Designing a minibinder against a transposase-like protein

A phenylalanine sits in the middle of this site, on a strand of a transposase-like protein, with a tyrosine beside it and an arginine two positions along. The starting design, a 74-residue minibinder, paired its third strand with that target strand and laid its second helix across the neighboring side chains. All structures and binding effects described here were computed, not measured.

Target sequence: MVKEYHTSSSVSILIYHLVWVTKYRNKALDHETRRMLDRKIREILEENSCKAEALTVMPNHVHLEVAMPPWMSVTVLIKKLKGTTARWLFKQKPELREQFYHHHLWSPSYFARTVGNCSEETIKHYVETQWERPYK

Starting binder: SLEEQIERIARGGGLKFVSVEDKDGNVVNTVLDSENNVLLQIFFNEKDPEADLFLRLAMEELRKIVREVRAAAQ

The first mutant, Q41->L in the binder's third strand, was predicted to be helpful. The glutamine had hydrogen-bonded to the target's T75 and Y110. Leucine gave up those bonds but kept the backbone pairing with target A112. Elsewhere, among other adjustments, binder V38 gained a backbone hydrogen bond to target T114, and binder D48 a salt bridge to target K23. The gain may have come from this resettling. The mutant became the working design.

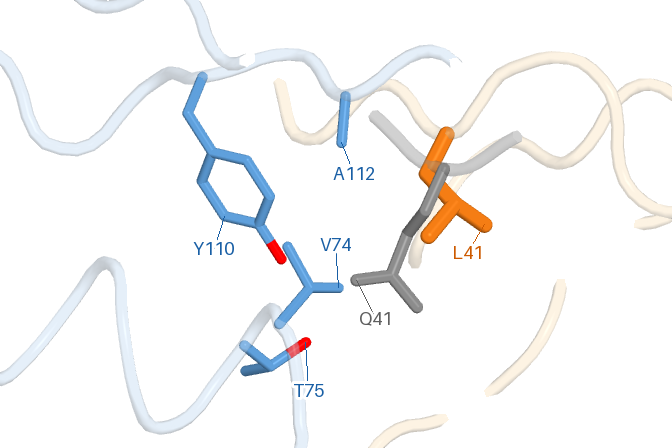
Q41->L, with the old side chain in gray, the new one in orange and target V74, T75, Y110 and A112 in blue. Throughout, dashed lines are the polar contacts of just the one model drawn; the description keeps to bonds found in a majority of the models.

Next door, I42->E was predicted to be very harmful. Isoleucine had packed against the target's F111, whereas glutamate only grazed Y110. The binder shifted, losing the new links to target T114 and K23. A charged group is probably a poor partner for that aromatic surface.

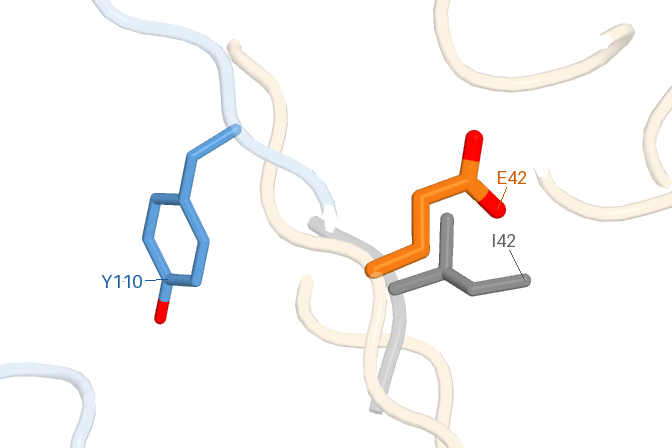
I42->E near target Y110, with the old binder overlaid on the new pose.

In the binder's second helix, D52->Y was predicted to be harmless, though no improvement. Neither side chain made lasting contact with the target, and the aspartate stayed.

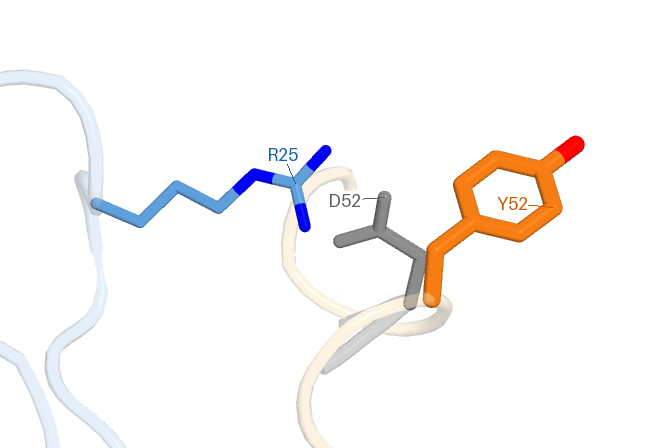
D52->Y with target R25.

For F43->P, the prediction was severe harm. This strand phenylalanine had packed on target P108 and Y110 and paired its backbone with Y110. With proline, no reliable binding arrangement emerged. Proline lacks both the aromatic ring and a backbone NH, and it fits strands badly, so it likely undermined packing and pairing together.

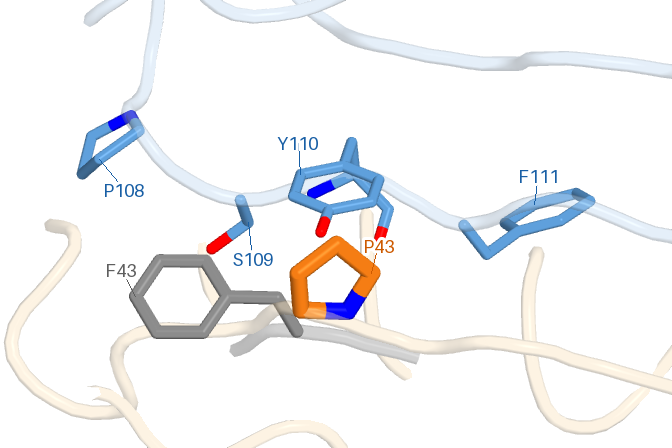
F43->P overlaid on the earlier pose, with target P108, S109, Y110 and F111.

The triple mutant K23->Y/V38->L/E50->K was predicted to be very harmful. In the working design, binder K23 brushed target V76, V38 made its backbone bond to T114, and E50 rested against target Y24. The mutant could not be placed with confidence. Reversing the charge at 50, near the target's K23 and R25, is a plausible culprit, but the substitutions were not tried separately.

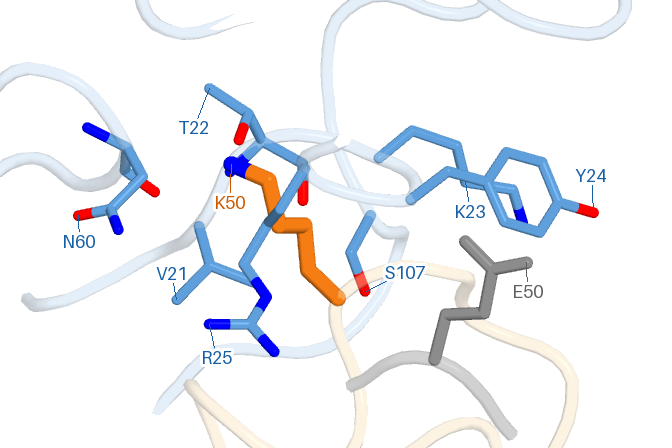
E50->K overlaid on the earlier pose, with target residues including K23, Y24 and R25.

D24->V, in a binder loop, was predicted to be harmful. Aspartate had formed a salt bridge with the target's K79, and valine found no stable contact in return. The lost charge pair probably explains the cost.

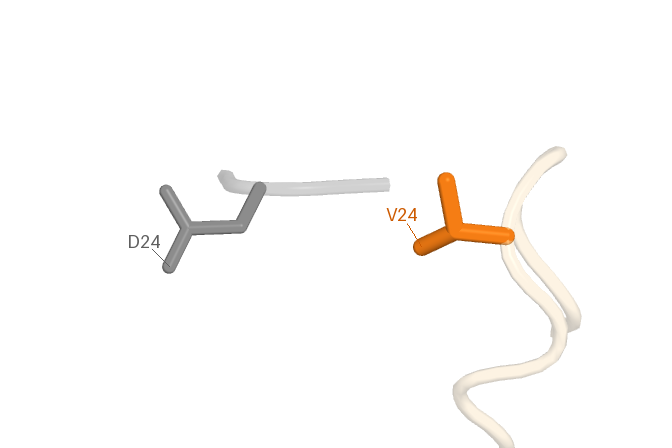
D24->V, with the old binder overlaid on the new pose and no target residue close enough to draw.

Shortening a helix side chain with E61->D was predicted to do great harm. Glutamate had packed on target F111 and R113 while forming a salt bridge with the arginine. Aspartate keeps the charge with one methylene fewer, yet the modelled complex became uncertain. Reach appears to matter here as well as charge.

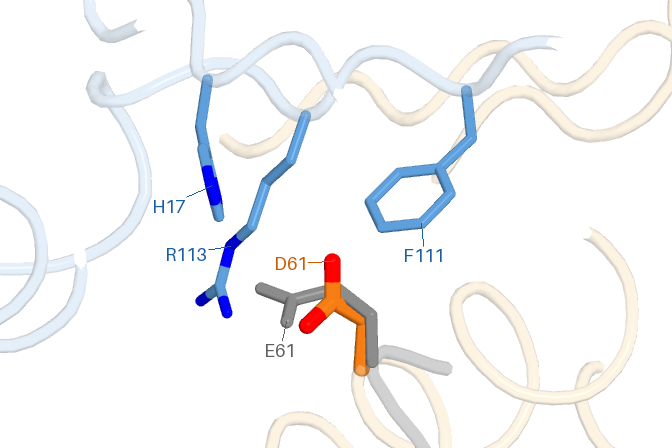
E61->D overlaid on the earlier pose, with target H17, F111 and R113.

L40->Q/E50->I/L57->V was also predicted to be very harmful. Binder L40 had lain against target F111 and R113, E50 against Y24, and L57 against H61. The mutant had no dependable position on the target. It made a greasy contact polar, removed a charge and shortened a helix side chain all at once, so the blame cannot be assigned.

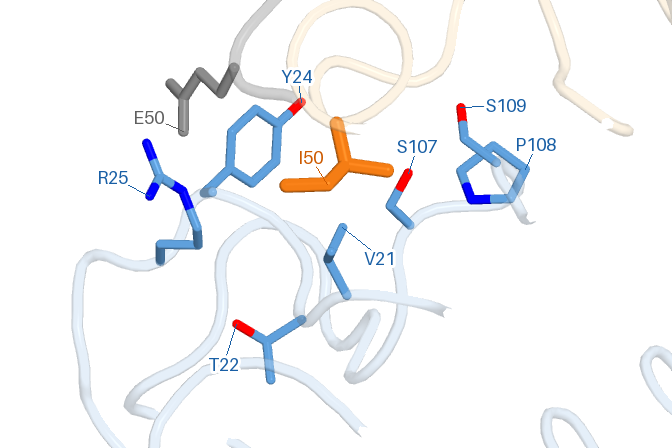
E50->I overlaid on the earlier pose, with target residues including V21, Y24 and R25.

F54->I, in the second helix, was predicted to be helpful. Phenylalanine had packed on target V21, S109, Y110 and F111. Isoleucine kept the last three and met V19 in place of V21, while binder D48 regained packing on P108 and a hydrogen bond to S109, both lost with the first mutant. A smaller hydrophobic side chain may have let the helix and nearby loop sit more comfortably. This became the working design.

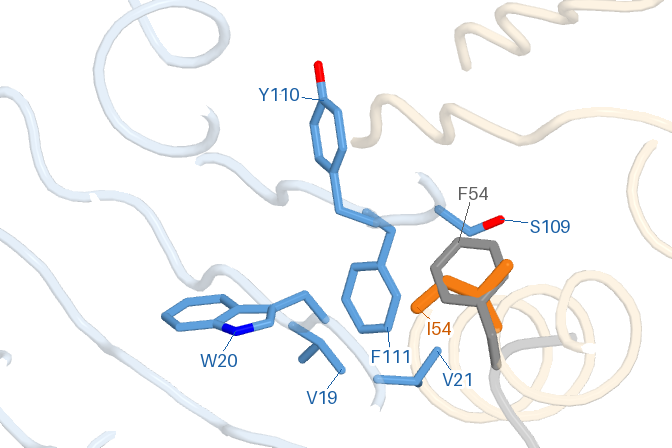
F54->I with target V19, W20, V21, S109, Y110 and F111.

The neighboring substitution L53->Q was predicted to be harmful. Like leucine, glutamine packed on target V21, and it added a hydrogen bond to the backbone of target N60. The contacts do not explain the setback, though a polar group must shed water to make such a bond.

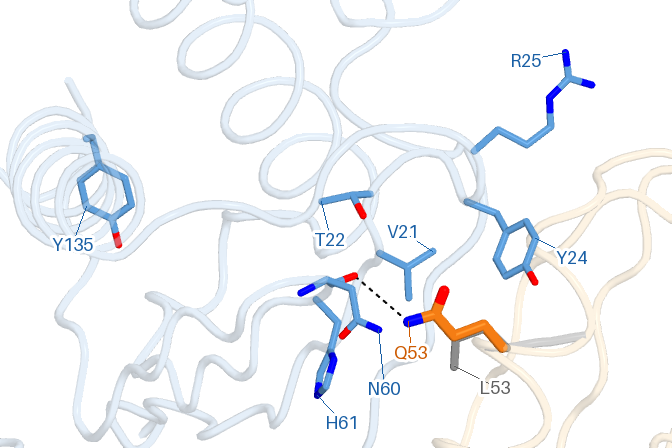
L53->Q with target residues including V21, N60 and H61.

The combination V28->R/E46->R/L53->Q was predicted to be helpful. Q53 made the same contacts as before. In the binder's second strand, R28 just reached target T75, which valine had not steadily touched, while loop position 46 stayed out of contact. Binder L41 lost some packing on target Y110. Since Q53 alone had done worse, the benefit appears to depend on one or both arginines, although the contacts do not show why. All three substitutions entered the working design.

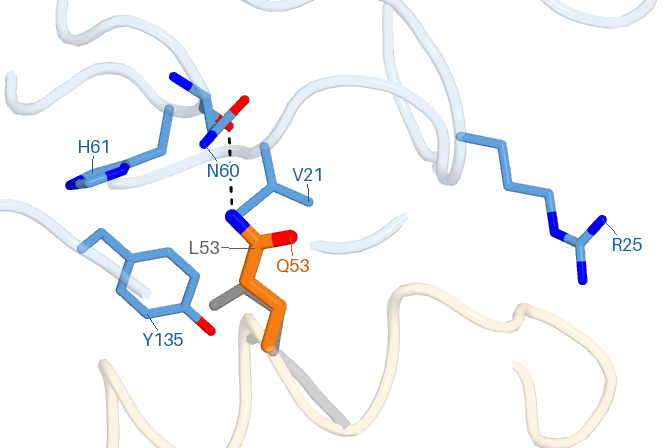
L53->Q in the triple mutant, with target V21, R25, N60, H61 and Y135.

G12->A, in the binder's first helix, was predicted to be neutral. Alanine generally suits helices better than glycine, but neither residue engaged the target, and the substitution was not kept.

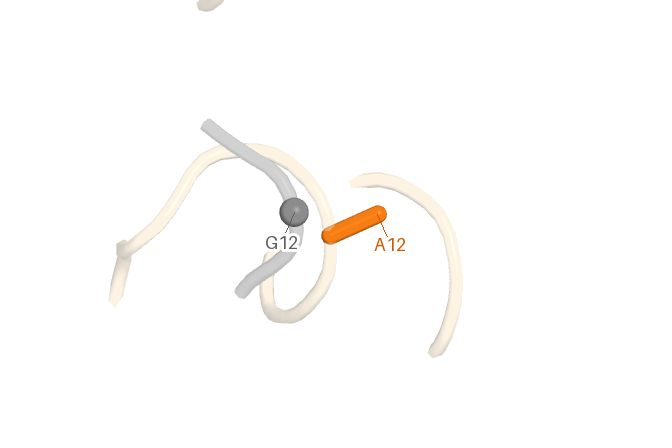
G12->A, with no target residue close enough to draw.

Back in the third strand, L41->M was predicted to be harmless. Methionine preserved the backbone pairing with target A112, suggesting that either nonpolar side chain can serve. Leucine remained.

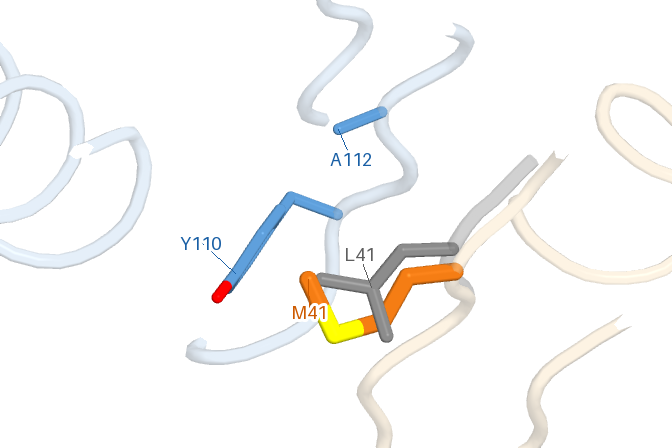
L41->M with target Y110 and A112.

The prediction for E60->V was likewise harmless, with no gain. This helix glutamate had only skimmed target Y126 and R133, and valine held no contact. The bond from binder Q53 to target N60 disappeared at no evident cost. The working design was unchanged.

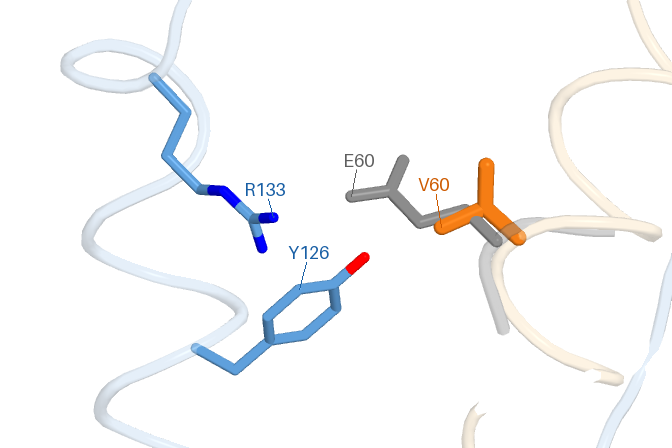
E60->V with target Y126 and R133.

I42->F was predicted to be very harmful. Phenylalanine still packed on target F111, but binder L57 lost its contact with target H61, and Q53 its bond to N60. The larger ring may have nudged the helix out of place. Together with the glutamate result, this suggests that position 42 needs the right size as well as a nonpolar surface.

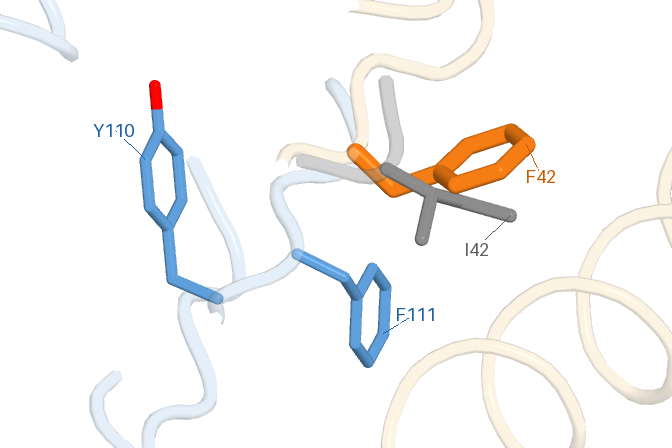
I42->F with target Y110 and F111.

E60->N was predicted to make little difference and was not adopted. Like valine, asparagine gave up the faint contacts with target Y126 and R133, and binder Q53 again lost its bond to target N60. Neither feature seems essential.

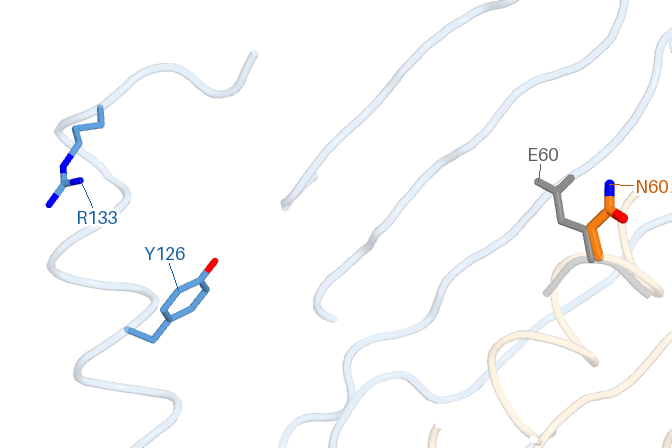
E60->N with target Y126 and R133.

The best design overall carried V28->R/Q41->L/E46->R/L53->Q/F54->I. It was predicted to bind far better than the starting binder, with a confidently modelled interface.

Final binder: SLEEQIERIARGGGLKFVSVEDKDGNVRNTVLDSENNVLLLIFFNRKDPEADQILRLAMEELRKIVREVRAAAQ

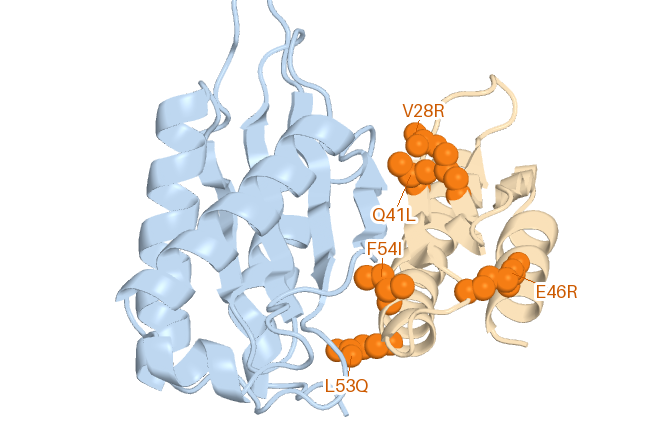
The final complex, with the target in pale blue, the binder in pale orange and side chains that differ from the start as orange spheres.

For this target, the predictions favor a binder strand that pairs with Y110 and A112, supported by a backbone bond to T114, and a nonpolar cover over F111. In the final binder, L40, I42, I54 and A58 supplied that cover. Isoleucine was preferred to glutamate or phenylalanine at 42, and to phenylalanine at 54. Leucine or methionine suited 41, and F43 provided both pairing and packing at target Y110.

Around this core, the predictions favor acidic binder residues facing the target's basic ones: a full-length glutamate at 61 for R113 and an aspartate at 24 for K79. The final model also paired binder D48 with target K23, and E68 with R113. Binder positions 12, 52 and 60 tolerated the substitutions tried, while glutamine at 53 was favored only alongside the added arginines. The changes to avoid are proline in the pairing strand, charge or extra bulk at 42, and shortening or removing the acidic side chains at 61 and 24.